The target was an IrrE N-terminal-like domain-containing protein.

Target sequence: MTLSATSKPLPPPPKDTPALIDYLLDFVRVTGLVVVEAALPTNTFLPGLLLRAGQLVVDRQQLLYPGDILHEAGHLAVSTAAERPAVGGNITEHDPGKEGEEMAVHCWCYAACVALNLPAEVVFHPAGYRGASAWFIENFQQGRYIGLPLLVWMELTTTQEYPRMTRWLRP

Starting antibody Fv, numbered sequentially along each chain: VH: QVQLVQSGAEVKKPGASVKVSCKAFGYTFTDYDIHWVRQAPGQGLEWVGWINLYEGFTNYAQKFQGRVTMTRDTSISTAYMELSRLRSDDTAVYYCARMDLVDINLDIWGQGTMVTVSS VL: DIQMTQSPSSVSASVGDRVTIACRASESRIFIYNWYQQRPGKAPQLLIYAVKFLQSGVPSRFSGSGSGTDFTLTINSLQPEDFATYYCQQMSLFRATFGGGTKLEIK

Structure prediction before any mutation:
């Protein structure tokens, strides 16, 4: 799969869930992130997903929302290359210290949806984001890219190029 | 001309409430959020809270929880901050400021409203 | 919650001087970091957003930098209109925290 911003239009995404999961994991691997498929406990914050030692661990049997793969990959992507190998542990929606990171991750995920020719609802699904998914989709589709300066400061894109990314992993 | 115009100065006694208004001109009111920031005489800026103008969600600084209410009336492009159970250390200039949702900064500020709390 | 500590609290300088103001976050977290200028008797004005980007209309003698917990505002070749109080701010979508301010006075 080619992620170049100058490439031809991508083929339509897979419609069935197992193929969609493969499509998303292939993208995450192409960015340079490590994906491990393994059984996970039932109490992970996002069902079927865990960050451990800078790696994305996926349990397909417990995964409810395939787009959450991109959300977790986004957290790895916005970590510096130096910090990324140590990323892991619990992800909670109640950590105020993560609010800025979540903004960067939202921008990263939207760009991934555009690059993959996916509906934004794949990542911003109704069960997530404390019911604010429609609001995020509405703003991003109107070109109001909430928090975009974070990705520009991280050297992942420019204001002119976004949602096209110049790189997927923060240096 | 993009601007925020606030209500006039208020003098209140301890225990009273005050409601400050902030009217927007020259832009689409609900496309932005409003933050309220206060400044006691001779002191720095202190964040009071935030309101999303489209949906009406709010978030308040811990110190104001239970005493502050932020509302808006989208039909007249006006945001409100009400502070109850006033005490002398609530004496300050209260600013409303518009938040740019993309860049996440306070790009337009009201002129400020002086609230004086004295017996 | 995260605290923002500004230093110095005040500085005296002359027109033409170079001044650096520091701001330190209590934790190294990903947030938006902004700078505001407040002239006496006036509302604050946005100066720099997202660490280093100048707001439209801000002169190029202002610059911002930083990462992690340490952020700076630099004013090269101070002008008479630059004597004001400067505030750093950490911001997310629905909360903000200001530094204590730095008053820049004419020497």
């Amino acid at each position: 799969m080619t992620l170049s911003a100058t490439s031809k239009p991508l083929p339509p995404p897979p419609k069935d869930t197992p193929a969609l999961i493969d499509y998303l994991l292939d993208f995450v691997r192409v960015t340079g992130l490590v994906v491990v498929e393994a059984a996970l406990p039932t109490n992970t914050f996002l069902p079927g997903l865990l960050l451990r030692a800078g790696q994305l661990v996926v349990d397909r049997q417990q995964l409810l929302y395939p787009g959450d793969i991109l959300h977790e990959a986004g957290h790895l992507a916005v970590s510096t290359a130096a910090e990324r190998p140590a990323v892991g542990g619990n992800i909670t929606e109640h950590d105020p210290g993560k609010e800025g990171e979540e903004m960067a991750v939202h921008c990263w995920c939207y760009a991934a949806c555009v690059a993959l020719n996916l509906p934004a609802e794949v990542v911003f699904h109704p069960a997530g984001y404390r019911g604010a998914s429609a609001w995020f989709i509405e703003n991003f589709q109107q070109g109001r890219y909430i928090g975009l300066p974070l990705l520009v400061w991280m050297e992942l894109t420019t204001t002119q190029e976004y949602p096209r990314m110049t790189r997927w992993l923060r240096p | 001309q993009v601007q925020l115009v606030q209500s006039g100065a208020e003098v209140k006694k301890p225990g009273a409430s005050v409601k400050v208004s902030c009217k927007a001109f020259g832009y689409t009111f609900t496309d932005y959020d409003i933050h309220w920031v206060r400044q006691a005489p001779g002191q720095g800026l202190e964040w009071v809270g935030w309101i999303n103008l489209y949906e009406g969600f709010t978030n308040y600084a811990q110190k104001f929880q239970g005493r502050v209410t932020m509302t808006r009336d989208t039909s007249i492009s006006t945001a409100y901050m009400e502070l109850s159970r006033l005490r002398s250390d609530d004496t300050a200039v209260y600013y409303c400021a518009r938040m740019d949702l993309v860049d996440i900064n306070l790009d337009i500020w009201g002129q400020g409203t002086m609230v004086t709390v004295s017996s | 919650d995260i605290q923002m500590t500004q230093s110095p609290s005040s500085v005296s300088a002359s027109v033409g001087d170079r001044v650096t103001i520091a701001c330190r976050a209590s934790e190294s977290r990903i947030f938006i970091y902004n700078w505001y200028q407040q002239r006496p008797g006036k509302a604050p004005q946005l100066l720099i957003y997202a660490v280093k980007f100048l707001q439209s209309g801000v002169p190029s003698r202002f610059s911002g930098s930083g990462s992690g917990t340490d952020f700076t505002l630099t004013i090269n070749s101070l002008q008479p209109e630059d004597f004001a109080t400067y505030y750093c701010q950490q911001m997310s979508l629905f909360r903000a925290t200001f530094g204590g301010g730095t008053k820049l006075e004419i020497k």

All structures and binding outcomes described here were computed rather than measured.

## Variant 1

The first changes were light-chain R29H + F31I + R95S. In CDR-L1, Arg29 had formed a salt bridge with target Asp95 and a hydrogen bond to the Gly97 backbone, while Phe31 lay against target Gly97, Glu99 and Gly100. In CDR-L3, Arg95 had paired with target Glu99.

Predicted affinity fell sharply, and the starting design remained the baseline. The variant could not be placed reliably on the target. Removing two positive charges from acidic partners was a plausible cause, although the three changes were not separated.

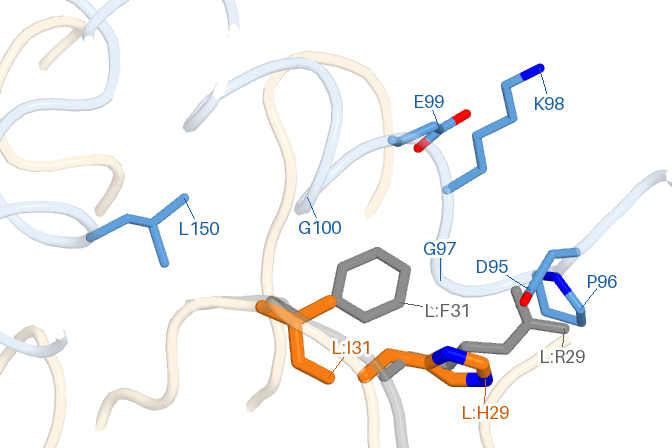
Light-chain F31I + R29H near target Asp95, Gly97 and Glu99, with old side chains gray, new ones orange and target residues blue. Dashes in these pictures mark polar contacts in a single prediction; the discussion ignores those that don't recur across predictions.

## Variant 2

Light-chain F94Y added a hydroxyl to a CDR-L3 ring that had touched target Glu99 and Arg130. The variant scored about level with the baseline and was not kept.

Tyr94 retained only the Glu99 contact. Elsewhere, heavy-chain Tyr54 gained a hydrogen bond to target Glu138, and light-chain Leu93 reached target Ile146. The gains and the loss may have cancelled out.

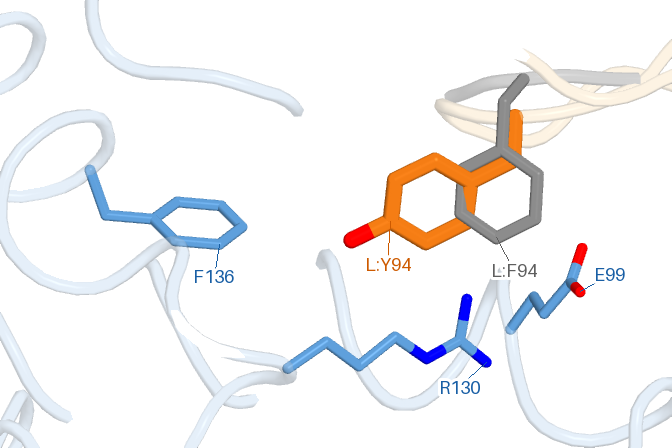
Light-chain F94Y beside target Glu99, Arg130 and Phe136.

## Variant 3

Heavy-chain D31E + L101M was combined with light-chain R95W. Asp31 in CDR-H1 had grazed target Arg144, Leu101 in CDR-H3 had rested on target Trp135, and Arg95 had formed its salt bridge with target Glu99.

The modelled interface deteriorated severely, and the changes were dropped. No dependable binding geometry emerged. Tryptophan could not replace arginine's charge, which may have mattered, but the heavy-chain changes could also have contributed.

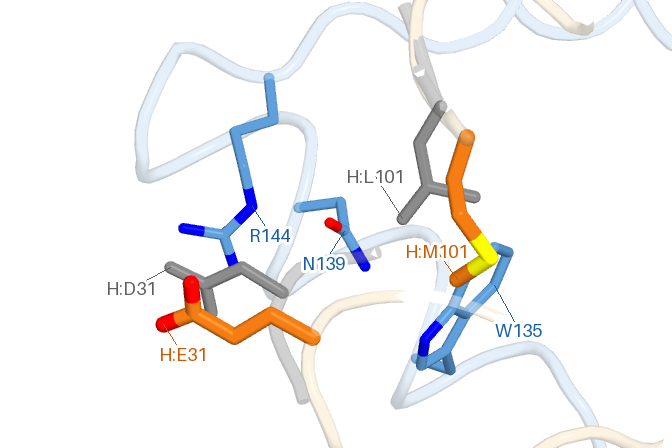
Heavy-chain L101M + D31E with target Trp135, Asn139 and Arg144.

## Variant 4

The single change was light-chain I30Y, in CDR-L1. Ile30 had nestled among target Gly100, Glu101, Leu150 and Met154, making backbone-to-backbone hydrogen bonds with the first two.

This variant scored far below the baseline and was discarded. Its position on the target was uncertain. Tyrosine was probably too bulky for the site and may have pushed the paired backbones apart.

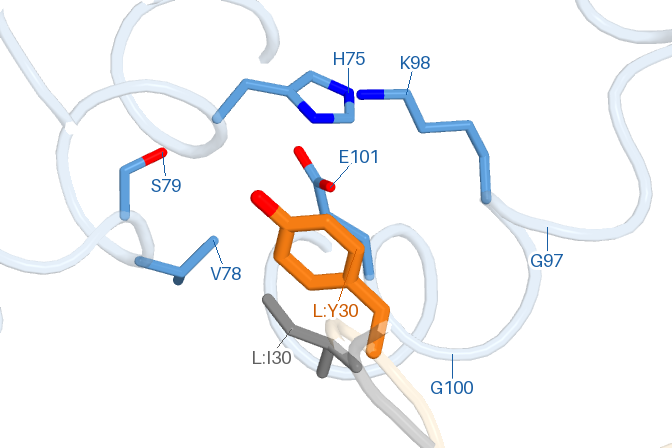
Light-chain I30Y, overlaid on the baseline pose, among target Val78, Gly100 and Glu101.

## Variant 5

Two tyrosines were introduced, by heavy-chain L101Y and light-chain F53Y. Leu101 had contacted target Trp135, and Phe53 in CDR-L2 had contacted target Val152.

A large fall in predicted affinity left the baseline as it was. The complex was too uncertain to read contacts from. Extra bulk or polarity at either hydrophobic contact could have been responsible.

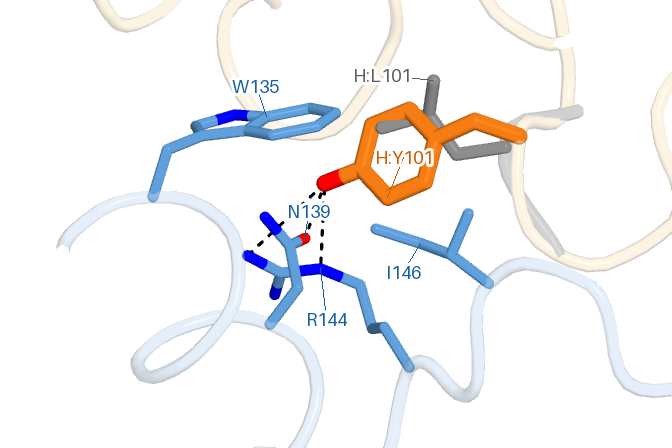
Heavy-chain L101Y near target Trp135, Asn139, Arg144 and Ile146.

## Variant 6

Next came light-chain F31G + K52E + F94Y. Phe31 had covered target Gly97, Glu99 and Gly100, Lys52 in CDR-L2 had leaned on target Trp153, and Phe94 had met target Glu99 and Arg130.

The combination scored far below the baseline and was set aside. It yielded no trustworthy model of the complex. Because F94Y alone had been neutral, suspicion fell on the loss of the ring at position 31 or the charge reversal at 52.

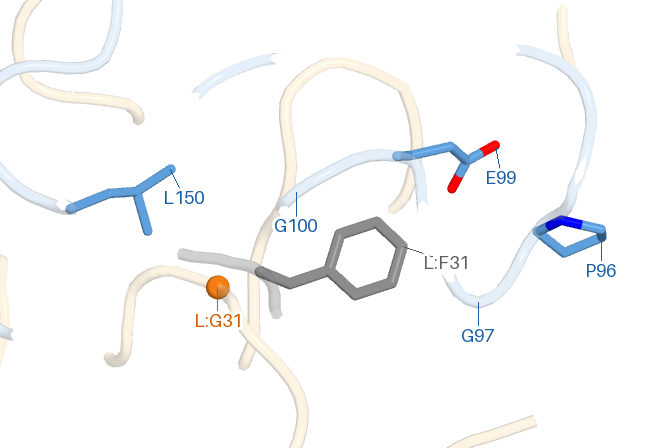
Light-chain F31G beside target Gly97, Glu99 and Gly100.

## Variant 7

Heavy-chain Y54K replaced a CDR-H2 tyrosine that had no consistent contact with the target in the baseline. Predicted affinity rose, and this variant became the baseline.

Lys54 lay against target Trp135 and formed a salt bridge with target Glu138. Light-chain Ser67 also gained a contact with target Trp153. Lysine seemed to suit the site in two ways, with a hydrocarbon stem for the aromatic ring and a charged tip for the carboxylate.

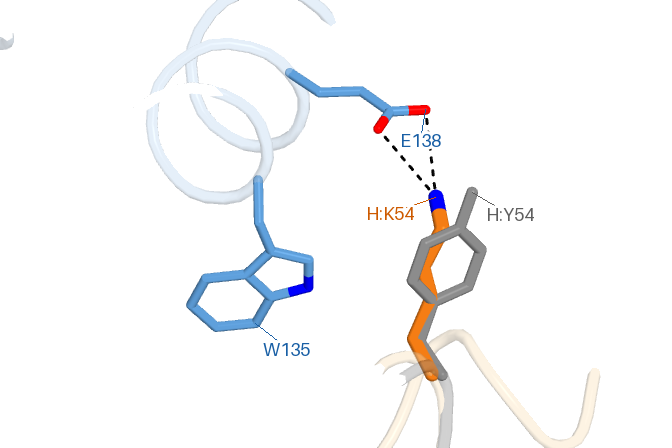
Heavy-chain Y54K with target Trp135 and Glu138.

## Variant 8

Heavy-chain N52L accompanied light-chain R29Y + F53I. Asn52 in CDR-H2 had only brushed target Trp135, Arg29 had engaged target Asp95 and Gly97, and Phe53 had touched target Val152.

The modelled interface deteriorated greatly, so none was retained. Leu52 settled against Trp135, but Tyr29, though still touching Gly97, lost the salt bridge and hydrogen bond, and Ile53 had no lasting contact. Heavy-chain Val102 lost its contact with target Tyr145 and its backbone hydrogen bond with Gly147, while light-chain Ser67 left target Trp153. These losses apparently outweighed the added hydrophobic contact.

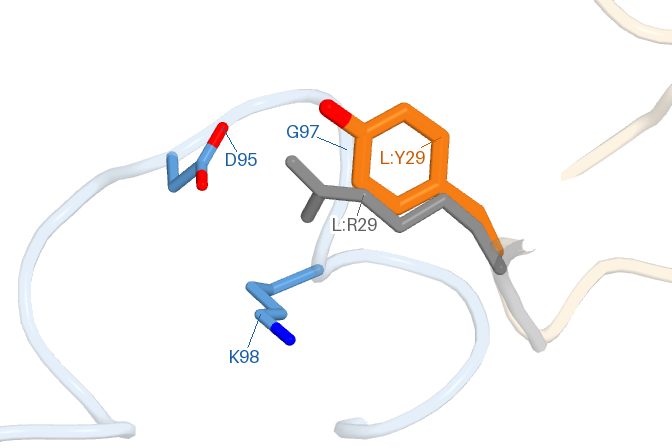
Light-chain R29Y near target Asp95, Gly97 and Lys98.

## Variant 9

Heavy-chain L101V and light-chain I32V each removed one carbon. In this baseline, Leu101 had skimmed target Trp135, Asn139, Ile146 and Gly147, and Ile32 in CDR-L1 had rested against target Leu150.

The pair scored below the baseline and was not adopted. Val32 still met Leu150, while Val101 made only marginal contacts, now including target Arg144 instead of Trp135. The backbone hydrogen bond between heavy-chain Val102 and target Gly147 disappeared, suggesting a small but costly shift of CDR-H3.

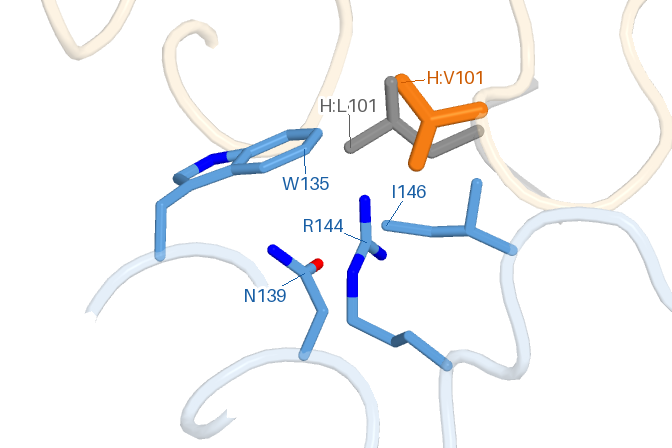
Heavy-chain L101V among target Trp135, Asn139, Arg144 and Ile146.

## Variant 10

This variant joined heavy-chain V102F with light-chain R29H. Val102 in CDR-H3 had touched target Arg144 and Tyr145 and hydrogen-bonded to the Gly147 backbone. Arg29 had held target Asp95 and Gly97.

Predicted affinity fell steeply, and the baseline stood. No clear binding mode was found. Crowding by phenylalanine and loss of the arginine salt bridge were both plausible causes.

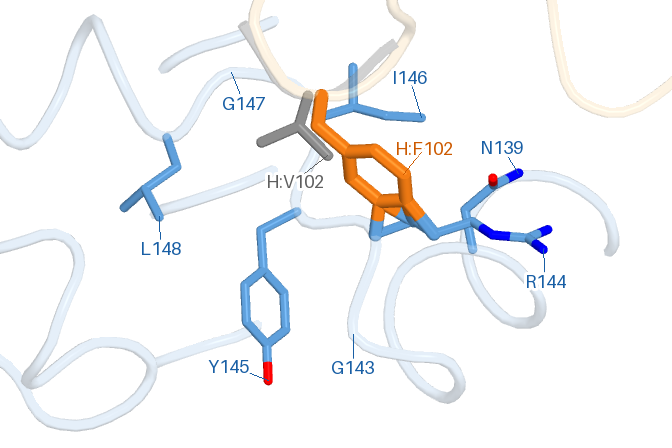
Heavy-chain V102F beside target Arg144, Tyr145 and Gly147.

## Variant 11

Three aliphatic swaps were made together, heavy-chain L101I and light-chain I30V + V51L. Leu101 had sat loosely near target Trp135 and Ile146. Ile30 had contacted target Gly100, Glu101, Leu150 and Met154, with a backbone hydrogen bond to Glu101, and Val51 in CDR-L2 had met target Trp153.

The result scored far below the baseline and was rejected. With its placement unresolved, contacts could not explain why such mild changes cost so much. Exact side-chain shape may have mattered at one or more positions.

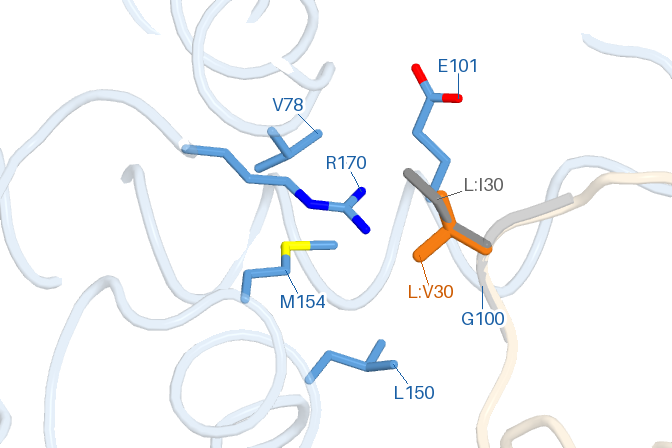
Light-chain I30V among target Val78, Glu101, Leu150 and Met154.

## Variant 12

Heavy-chain I104Y altered a CDR-H3 residue that had pressed against target Met103. The modelled interface deteriorated drastically, and isoleucine was kept.

The antibody had no reliable orientation on the target. A long, rigid ring with a polar tip probably fitted poorly beside the methionine.

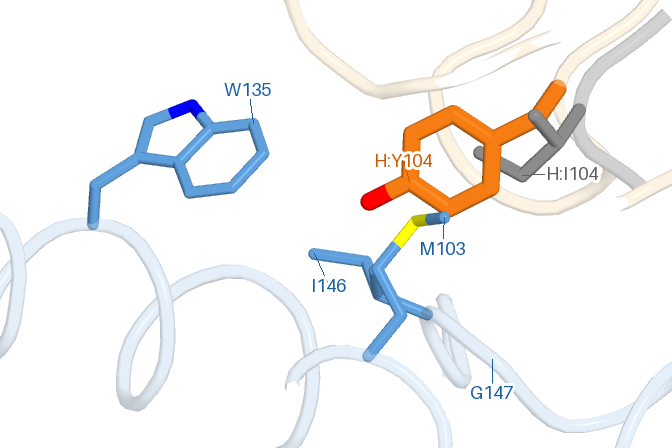
Heavy-chain I104Y near target Met103, Trp135 and Ile146.

## Variant 13

The changes were heavy-chain E55L + I104V. Glu55 in CDR-H2 had lain against target Trp135, and Ile104 against target Met103. Predicted affinity rose substantially, and both changes entered the baseline.

Leu55 contacted target Ala132 as well as Trp135, Val104 kept the Met103 contact, and heavy-chain Asp31 settled against target Arg144. Replacing a carboxylate with leucine on a nonpolar patch was a likely benefit, though neither change was tested alone.

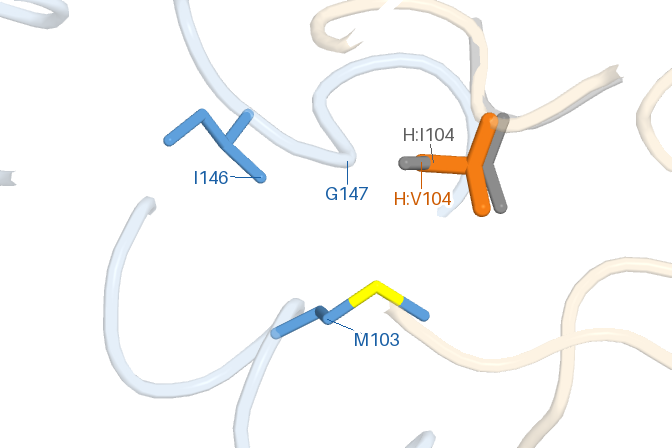
Heavy-chain I104V with target Met103, Ile146 and Gly147.

## Variant 14

Light-chain F31Y + I32M + V51T altered two loops. Phe31 had touched target Gly97 and Gly100, Ile32 target Leu150, and Val51 target Trp153. The modelled interface improved, and all three changes were carried forward.

Tyr31 lay against target Glu99 and Gly100, Met32 spanned target Gly147, Pro149 and Leu150, and Thr51 stayed on Trp153. Light-chain Ile30 traded target Gly100 for Val78, light-chain Phe53 gained Trp153, and light-chain Arg29 lost its hydrogen bond to Gly97. Methionine's longer, flexible side chain may have filled the space better, but its contribution was not isolated.

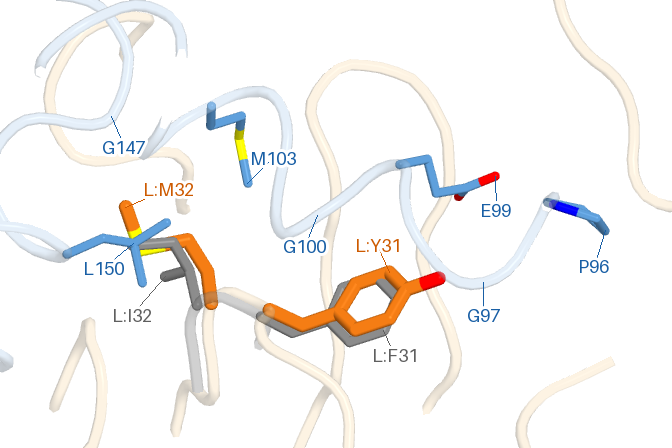
Light-chain F31Y + I32M near target Glu99, Gly100, Gly147 and Leu150.

## The resulting design

Variant 14 was the best overall and scored far above the start, with a confidently predicted interface. It carried heavy-chain Y54K + E55L + I104V and light-chain F31Y + I32M + V51T.

Final sequences: VH: QVQLVQSGAEVKKPGASVKVSCKAFGYTFTDYDIHWVRQAPGQGLEWVGWINLKLGFTNYAQKFQGRVTMTRDTSISTAYMELSRLRSDDTAVYYCARMDLVDVNLDIWGQGTMVTVSS VL: DIQMTQSPSSVSASVGDRVTIACRASESRIYMYNWYQQRPGKAPQLLIYATKFLQSGVPSRFSGSGSGTDFTLTINSLQPEDFATYYCQQMSLFRATFGGGTKLEIK

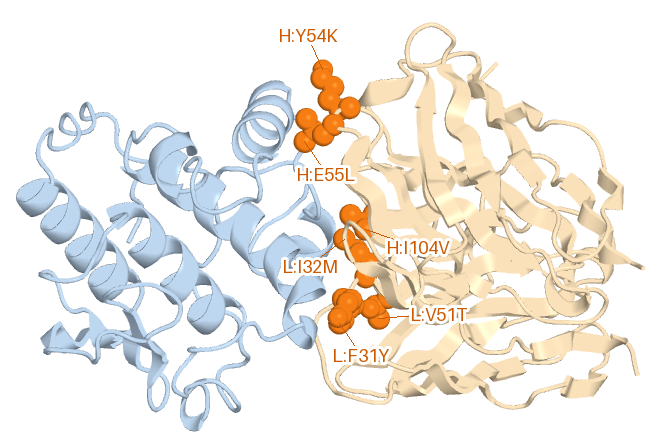
The whole final complex, with the target pale blue, the binder pale orange and side chains that differ from the start as orange spheres.

## What the predictions favored

The predictions favored positive charges opposite the target's acids: light-chain Arg29 at Asp95, light-chain Arg95 at Glu99 and heavy-chain Lys54 at Glu138. Only the lysine was tested alone, but every variant that removed either arginine scored far lower. In the final model, heavy-chain Asp31 also paired with target Arg144.

Nonpolar target surfaces were best matched by hydrophobic side chains. Heavy-chain Leu55 and Leu101 and light-chain Leu93 gathered around target Trp135. Light-chain Met32 and Phe53 covered the target patch from Pro149 to Trp153, and an aromatic ring at light-chain position 31 lay over target Gly100.

Compact aliphatic residues were favored at light-chain Ile30 and heavy-chain Val102, whose backbones bonded to target Glu101 and Gly147, and at heavy-chain position 104 beside target Met103. The clearest changes to avoid were tyrosines at light-chain position 30 and heavy-chain position 104. On the weaker evidence of combined changes, the predictions also favored leaving heavy-chain Leu101 and Val102 and light-chain Phe53 unaltered.